Engineer: A tryptophan sits in a helix at the binding site of our target, tRNA-intron lyase from Hepatospora eriocheir. The binder is an antibody Fv.

Target sequence: MIDKQNSLKLVKDWIKSNNLYYTDGIKYGMDLLLYLDDPDKVHSTYGLIIYNEQITYEYLIALQRVCASCKKVLLIVKVGENEELEFLSVKRFNNL

Starting Fv: VH: QVQLQESGAEVMKPGASVKISCKATGYTVSIFKIEWVKQRPGHGLEWIGEILMQIDLEYYNEKFKGKATFTADTSSNTAYMQLSSLTSEDSAVYYCARLGKGEFYWGQGTTLTVSS VL: DIELTQSPATLSVTPGDSVSLSCRASQSVDDDLHWYQQKSHESPRLLIKYANERESGIPSRFSGSGSGTDFTLSINSVETEDFGMYFCQQSNPGSTTFGGGTKLEIK

The two are predicted to dock like this:
């Protein structure tokens, strides 16, 4: 099991490697907000949460609604023990 | 090690469309950016745009909007660029590349010739 | 978009000469400026990344300097294999641009 801080570092490295920007997402109940350009110049485009077993489906639905209301896309990322990133489908979480 | 392998040279008529492929090894196309670059003889390098499939990010240089369309296929780990409504000005070498921070990889280039 | 202006357009030199190639950005790119060599019918080859970091396997006669808007690629004692095109490149903020290139040719 990879811890939250190491997972966060891996996700931040991934963001930077793709020439994207991030800020803290805590005010939105998320881990990060992602930007296509300098955060001082543009609004964020994505909200990102690192998945763990403690996160409930209801919580993810709430985050999706927050993102939608702010014209952002929710990204849900699982960081495996091999340090690989897996993105979970937002649509799958909506079909119950 | 990362390798970007592009499709072979193409000769096309004006008005046609062409699809250039970029197969990656050692690099996951769906979660890392692939960028496309045009080089005409005597005109230097022009950035066409980029795709990051996993987050539905497609960004096109304004000059190439309506000309270029990017897609990617996760199962084959291959990125594609389609050029439409070809003219002689589209004759060039096209590269797929990774030009992000700390990672600099280039495909071998695909030569496109548009002639009647 | 950030414009990169390279000068001179052409340098004609004899092997053994030392040269400097210029790249000027229309606005600051900090150190996000990279230099490539390109020979006929080949893809670009990275020489210098982040203004002054020589890529692995690049001969020590190549060096880069500058920050902000003014950047220089220096070649100390040009060798015959160094003739070709040289490009600067930046990816800040969020798009990539290239300079027009400098042709290094034999005198």
């Amino acid at each position: 099991m990879i811890d939250k801080q190491n997972s966060l570092k891996l996700v931040k490295d991934w963001i930077k490697s793709n020439n994207l920007y991030y800020t803290d997402g805590i005010k939105y109940g998320m881990d990060l907000l992602l930007y296509l350009d300098d955060p001082d110049k543009v609004h964020s485009t994505y909200g990102l949460i690192i998945y763990n077993e403690q996160i409930t489906y209801e919580y993810l639905i709430a985050l999706q609604r927050v993102c939608a209301s702010c014209k952002k896309v929710l990204l849900i990322v699982k960081v495996g023990e091999n340090e690989e990133l897996e993105f979970l489908s937002v649509k799958r979480f909506n079909n119950l | 090690q990362v390798q970007l392998q592009e499709s072979g040279a193409e000769v096309m008529k004006p008005g046609a469309s062409v699809k250039i492929s970029c197969k990656a090894t050692g690099y996951t196309v769906s979660i890392f950016k692939i960028e496309w670059v045009k080089q005409r003889p005597g005109h230097g390098l022009e950035w066409i745009g980029e795709i990051l499939m996993q987050i539905d990010l497609e960004y096109y240089n304004e000059k190439f909007k309506g000309k270029a369309t990017f897609t990617a296929d996760t199962s084959s780990n291959t990125a594609y660029m389609q050029l439409s409504s070809l003219t002689s000005e589209d004759s060039a070498v096209y590269y797929c590349a990774r030009l992000g921070k700390g990672e600099f990889y280039w495909g071998q280039g695909t030569t496109l010739t548009v002639s009647s | 978009d950030i414009e990169l202006t390279q000068s001179p357009a052409t340098l004609s030199v004899t092997p053994g000469d030392s040269v400097s190639l210029s790249c000027r950005a229309s606005q600051s790119v900090d150190d996000d400026l990279h230099w490539y060599q390109q020979k006929s019918h080949e893809s670009p080859r990275l020489l210098i990344k982040y203004a002054n970091e020589r890529e692995s396997g690049i001969p020590s006669r190549f060096s880069g300097s500058g920050s902000g808007t003014d950047f220089t690629l220096s070649i100390n004692s040009v060798e015959t294999e160094d003739f070709g095109m040289y490009f600067c490149q930046q990816s800040n903020p969020g798009s990539t641009t290239f300079g027009g290139g400098t042709k290094l040719e034999i005198k």

Analyst: That is Trp14. H: and L: mark the binder's heavy and light chains, each numbered sequentially, and unprefixed residues are the target's. Every structure and effect on binding here comes from a prediction model, with no laboratory measurement behind it.

Engineer: With the starting design as the baseline, what does H:p.Leu52Glu in CDR-H2 do?

Analyst: The calculation strongly disfavors it. H:Leu52 rests against Asn18 in the target's helix, and with glutamate the Fv has no reliable placement. Although Asn18 is polar, a carboxylate here probably sheds water without finding adequate partners.

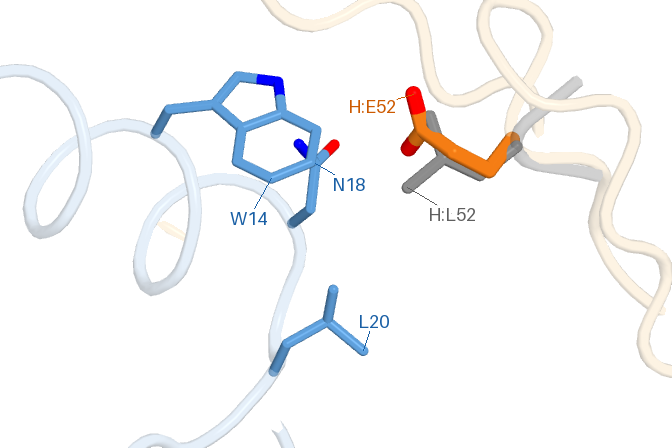
H:p.Leu52Glu laid onto the earlier pose near Trp14, Asn18 and Leu20, with the old side chain gray, the new one orange and target residues blue. Throughout, dashed lines are the polar contacts of just the one model drawn; only those that persist from model to model count as bonds in the text.

Engineer: And H:p.Leu57Ala, in the same loop?

Analyst: Predicted binding is greatly reduced. H:Leu57 makes a hydrophobic contact with Leu36 in a target loop, whereas the alanine candidate yields no trustworthy complex. A methyl group is presumably too short to bridge that gap.

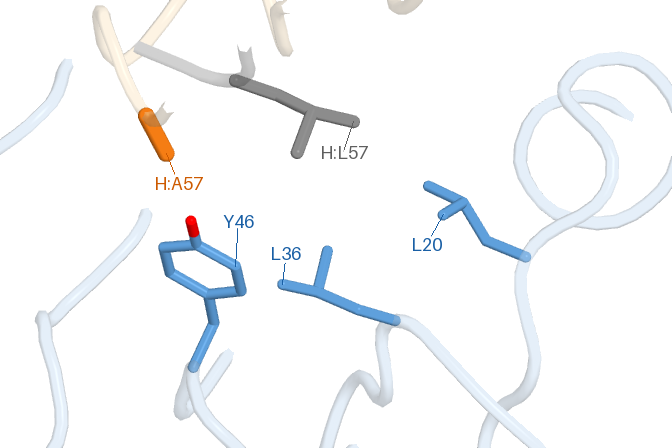
H:p.Leu57Ala with target residues Leu20, Leu36 and Tyr46.

Engineer: What about H:p.Phe32Ser in CDR-H1?

Analyst: It is predicted to bind far worse. The ring of H:Phe32 lies against Trp14, and with serine the model cannot settle on a binding mode. A small polar side chain likely leaves that part of the indole uncovered. The starting design remains the baseline.

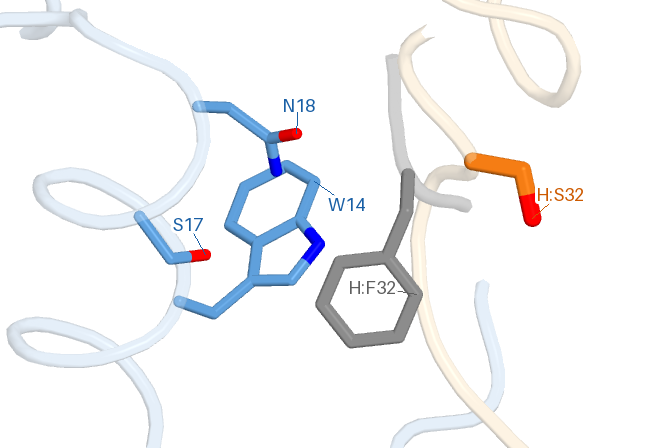
H:p.Phe32Ser laid onto the earlier pose beside Trp14, Ser17 and Asn18.

Engineer: How does the pair H:p.Lys33Gln/H:p.Ile55Phe fare?

Analyst: The modelled interaction gets weaker, and the Fv sits differently. In the baseline, H:Lys33 in CDR-H1 hydrogen-bonds with Asn18, while H:Ile55 in CDR-H2 touches the strand residues Tyr46 and Leu75 and bonds to Tyr46 through its backbone. Now H:Gln33 bonds to Tyr46 instead, and H:Phe55 meets Trp14, Leu75, Val77 and Phe87. That hydrophobic contact apparently does not repay the lost arrangement, though neither mutation can be blamed alone.

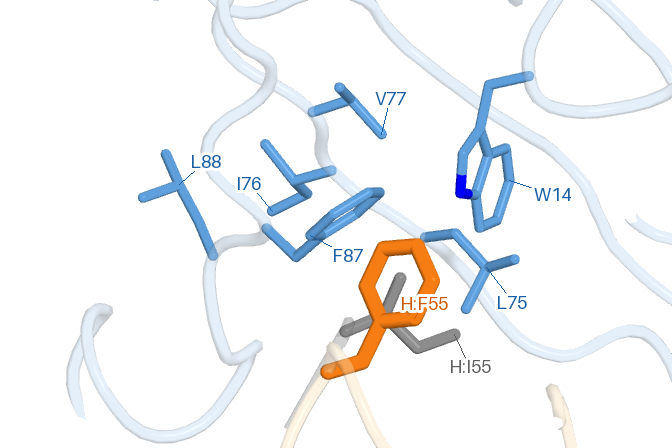
H:p.Ile55Phe, with the old binder laid onto the new pose, near Trp14, Leu75, Val77 and Phe87.

Engineer: Suppose the only mutation is H:p.Ile55Leu.

Analyst: Predicted binding is improved, and this becomes the baseline. Leucine keeps the contacts with Tyr46 and Leu75, including the backbone hydrogen bond, and also reaches Trp14. H:Ile31 gains contact with Trp14 too, while L:Pro93 leaves Asp37. Leucine branches one carbon farther from the backbone than isoleucine, which may fit this hydrophobic patch better at the same volume.

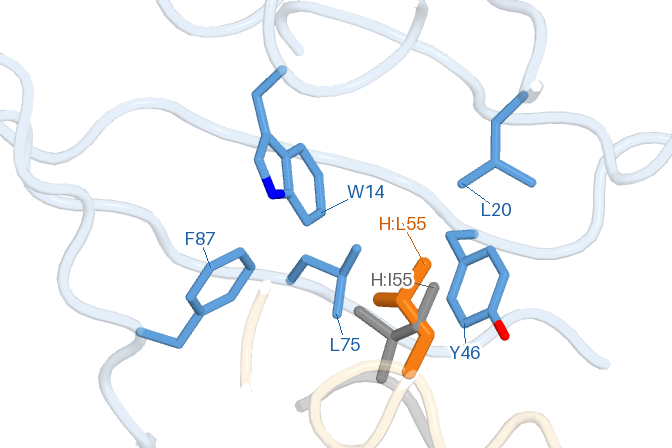
H:p.Ile55Leu among Trp14, Leu20, Tyr46, Leu75 and Phe87.

Engineer: What does the same swap do in CDR-H1, as H:p.Ile31Leu?

Analyst: The calculation favors it, so it joins the baseline. Both residues bond through their backbone to Trp14 and Asn18 and lean on Phe87, and leucine actually gives up the packing against Trp14. The local contacts therefore don't explain the gain. A new backbone-to-backbone hydrogen bond between H:Lys101 and Ser17 suggests the Fv may seat itself better along the helix.

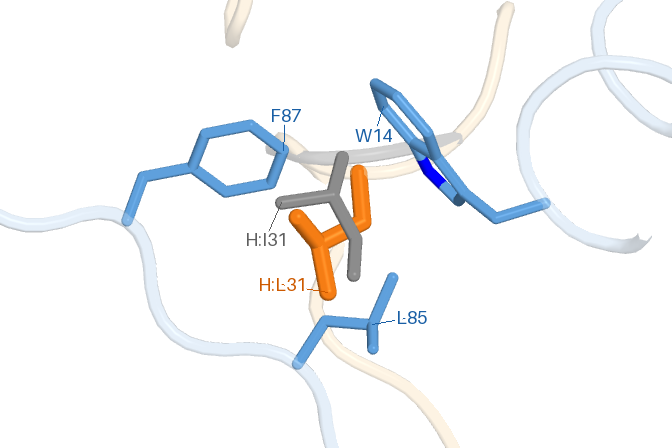
H:p.Ile31Leu beside Trp14, Leu85 and Phe87.

Engineer: What if both positions turn aromatic, with H:p.Leu31Tyr/H:p.Leu55Phe?

Analyst: That is predicted to destabilize the complex severely. The leucines supply packing against Phe87, Trp14, Tyr46 and Leu75, plus backbone hydrogen bonds, and with the rings no dependable pose emerges. Crowding is plausible, but the pair cannot show which ring is responsible.

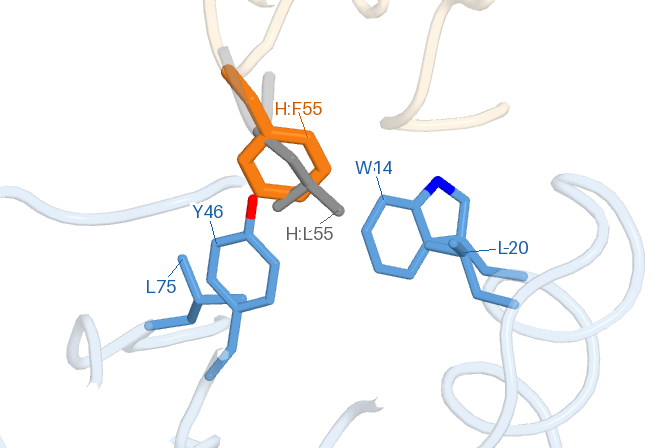
H:p.Leu55Phe laid onto the earlier pose among Trp14, Leu20, Tyr46 and Leu75.

Engineer: In CDR-H3, what comes of H:p.Gly100Glu?

Analyst: This candidate is predicted to bind worse. Glycine only grazes Ser17, and glutamate only grazes Asn19. H:Arg98 picks up hydrogen bonds to Ser17 and Asn18, but H:Lys101 trades its backbone bond to Ser17 for simple packing, and L:Pro93 loses contact with Tyr21. Glycine may permit a loop shape that glutamate disturbs, so it stays.

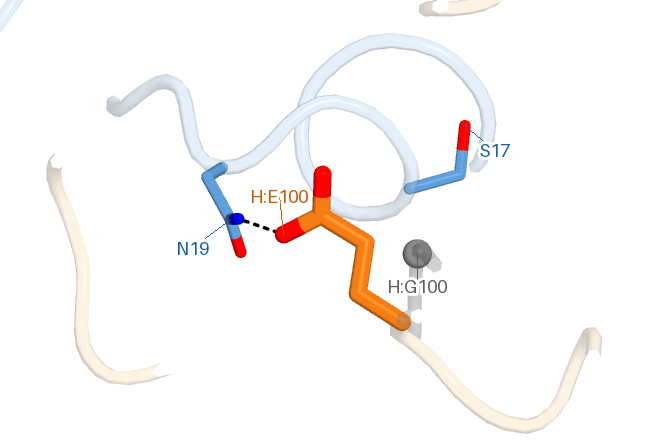
H:p.Gly100Glu near Ser17 and Asn19.

Engineer: And H:p.Leu55Arg/H:p.Glu103Asp?

Analyst: The modelled interaction gets much weaker, with no convincing placement of the Fv. H:Glu103 in CDR-H3 only brushes Ser17, whereas H:Leu55 nestles among Trp14, Tyr46 and Leu75. A long, charged arginine in that hydrophobic patch is the likelier cause, although the two mutations are not separated.

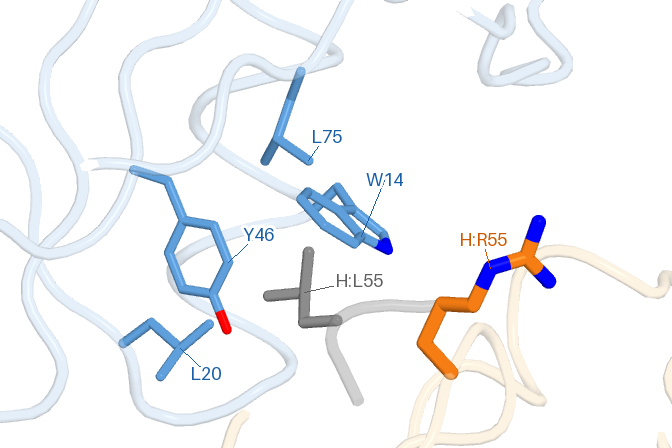
H:p.Leu55Arg laid onto the earlier pose among Trp14, Leu20, Tyr46 and Leu75.

Engineer: What happens with H:p.Lys101Ser?

Analyst: Predicted binding is essentially unchanged, and the baseline keeps lysine. The backbone bond to Ser17 gives way to faint contacts with Lys16, Ser17 and Asn19, while H:Lys33 gains a hydrogen bond to Asn19. These shifts may cancel, and the positive charge at H:101 seems dispensable.

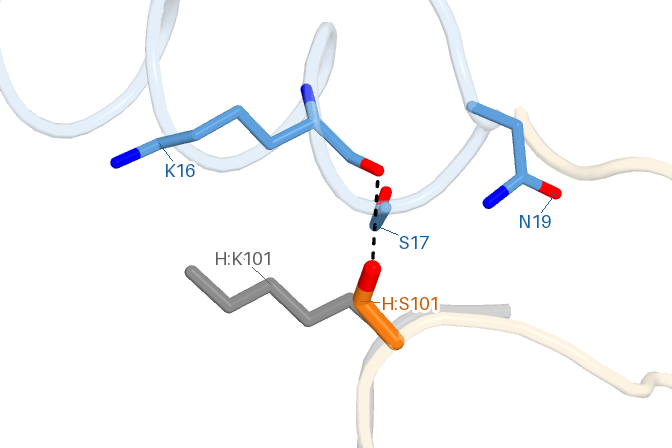
H:p.Lys101Ser near Lys16, Ser17 and Asn19.

Engineer: How about H:p.Lys101His/H:p.Glu103Gln?

Analyst: The pair is predicted to stabilize the complex, and both mutations enter the baseline. H:His101 retains the backbone bond to Ser17 and also lies against that residue. Where glutamate made only glancing contact, H:Gln103 hydrogen-bonds to the Ser17 backbone. An amide can donate a hydrogen bond to a carbonyl, which a carboxylate cannot, so that may help. H:Lys33 also bonds to Asn19, and L:Pro93 gains contact with it. The credit belongs to the pair.

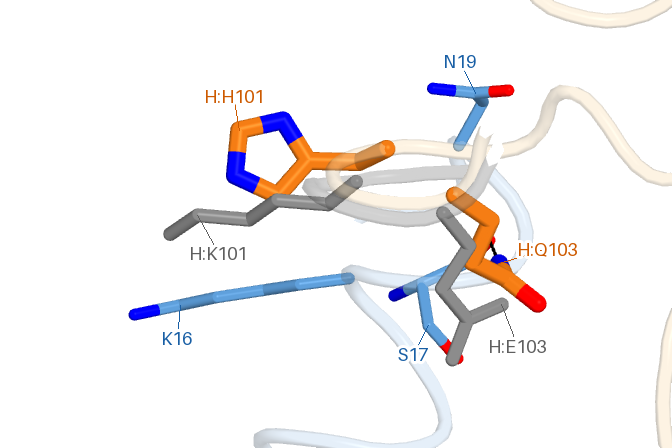
H:p.Lys101His/H:p.Glu103Gln beside Lys16, Ser17 and Asn19.

Engineer: Back in CDR-H1, what does H:p.Thr28Ile do?

Analyst: The calculation shows no real preference. Threonine just skims the strand residue Glu84, and isoleucine has no lasting contact with the target. At this edge of the interface, extra hydrophobic surface seems to have nothing to cover. Threonine stays.

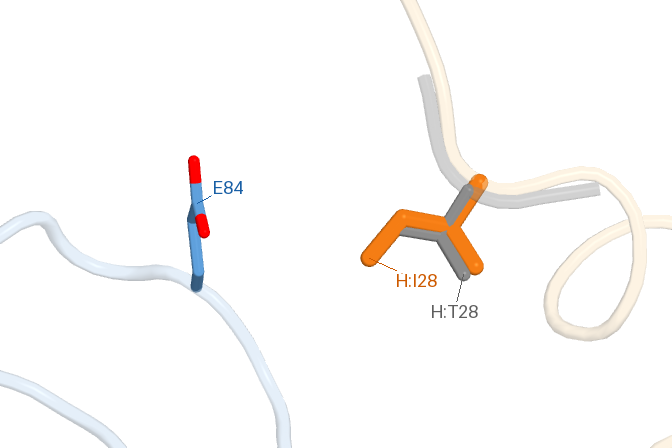
H:p.Thr28Ile near Glu84.

Engineer: And H:p.Leu57Met in CDR-H2?

Analyst: Predicted binding is reduced, so leucine is kept. Methionine still meets Leu36 and extends to Leu20, but H:Lys33 loses its packing against Asn19. The longer, more flexible chain may cost more to immobilize, or may nudge its neighbors. Taken with the alanine result, this suggests the spot suits leucine's size and shape.

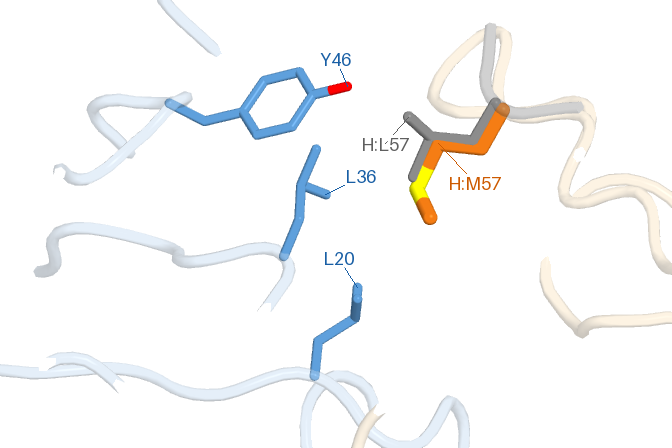
H:p.Leu57Met with Leu20, Leu36 and Tyr46.

Engineer: What is the outcome for H:p.Leu31Ile/H:p.Gln103Pro?

Analyst: It is heavily disfavored by the calculation. H:Ile31 keeps the backbone bonds and the Phe87 contact and adds Trp14 and Leu85, yet H:Pro103 loses glutamine's bond to Ser17. H:His101 and H:Phe32 lose their backbone bond and packing to Ser17, respectively, and H:Lys33 no longer lies against Asn19. A bond from H:Arg98 to Ser17 appears without rescuing the candidate. Proline may distort CDR-H3, but isoleucine at H:31 also trails leucine in the earlier comparison, so both could contribute.

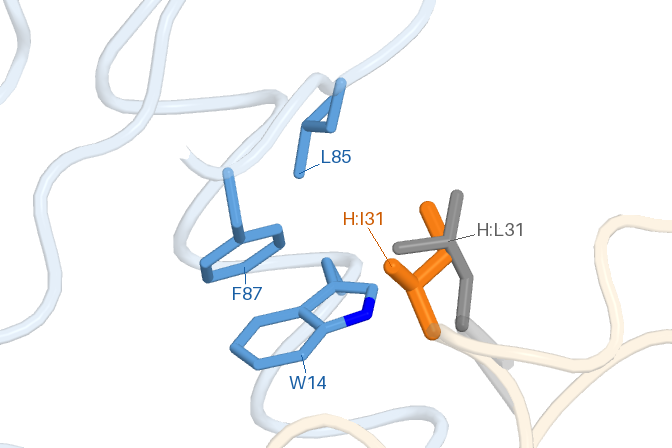
H:p.Leu31Ile beside Trp14, Leu85 and Phe87.

Engineer: On the light chain, what about L:p.Pro93Ser in CDR-L3?

Analyst: It is predicted to bind about as well as the baseline, which stands. Proline rests on Asn19 and Tyr21, while serine is only loosely in touch with Tyr21 and Asp37. Losing that packing at so little cost suggests it contributes little.

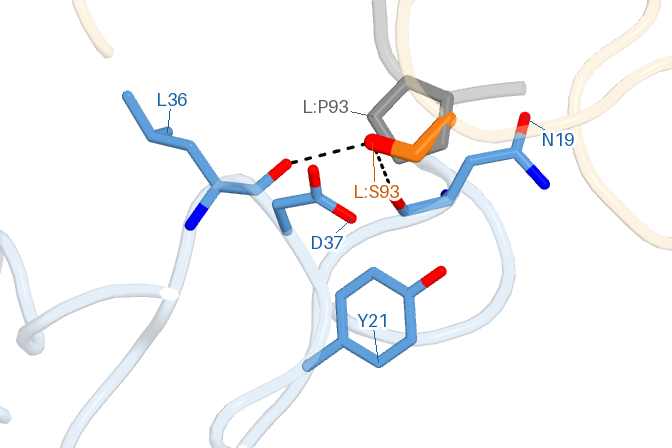
L:p.Pro93Ser near Asn19, Tyr21, Leu36 and Asp37.

Engineer: Which design comes out best overall?

Analyst: The one carrying H:p.Ile31Leu/H:p.Ile55Leu/H:p.Lys101His/H:p.Glu103Gln. It is predicted to bind far better than the start, with a confidently modelled interface.

Final Fv: VH: QVQLQESGAEVMKPGASVKISCKATGYTVSLFKIEWVKQRPGHGLEWIGEILMQLDLEYYNEKFKGKATFTADTSSNTAYMQLSSLTSEDSAVYYCARLGHGQFYWGQGTTLTVSS VL: DIELTQSPATLSVTPGDSVSLSCRASQSVDDDLHWYQQKSHESPRLLIKYANERESGIPSRFSGSGSGTDFTLSINSVETEDFGMYFCQQSNPGSTTFGGGTKLEIK

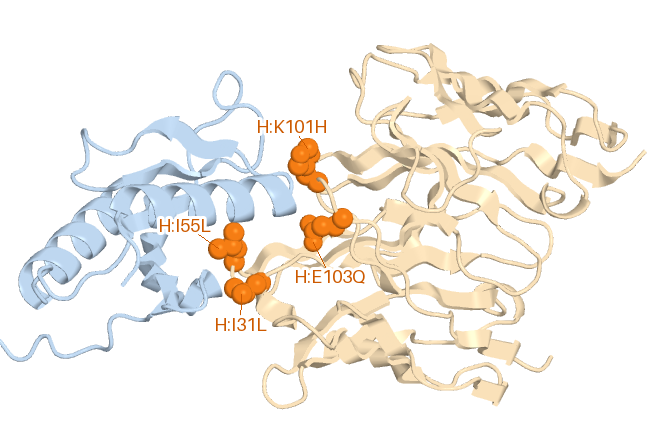
The whole final complex, with the target pale blue, the binder pale orange and side chains that differ from the start as orange spheres.

Engineer: So what does this target want from a binder?

Analyst: The predictions favor a heavy chain that covers Trp14 and the nearby hydrophobic surface with well-fitted side chains. That means an aromatic ring at H:32 against Trp14, and leucines at H:31 against Phe87, at H:55 among Trp14, Tyr46 and Leu75, at H:57 against Leu36, and at H:52 against Asn18.

Along Ser17, Asn18 and Asn19, they favor hydrogen bonding, from the backbone of H:31, from H:Lys33, and from the H:His101 and H:Gln103 pair, with glycine retained at H:100. H:28 and L:93 tolerate the mutations tried but gain nothing.

They disfavor glutamate at H:52 or H:100, small side chains at H:32 or H:57, and methionine at H:57. Aromatics at H:31 or H:55, arginine at H:55 and proline at H:103 also look best avoided, though each appears only alongside another mutation. Touching more target residues does not by itself improve predicted binding, and shape and preserved hydrogen bonds seem to matter more.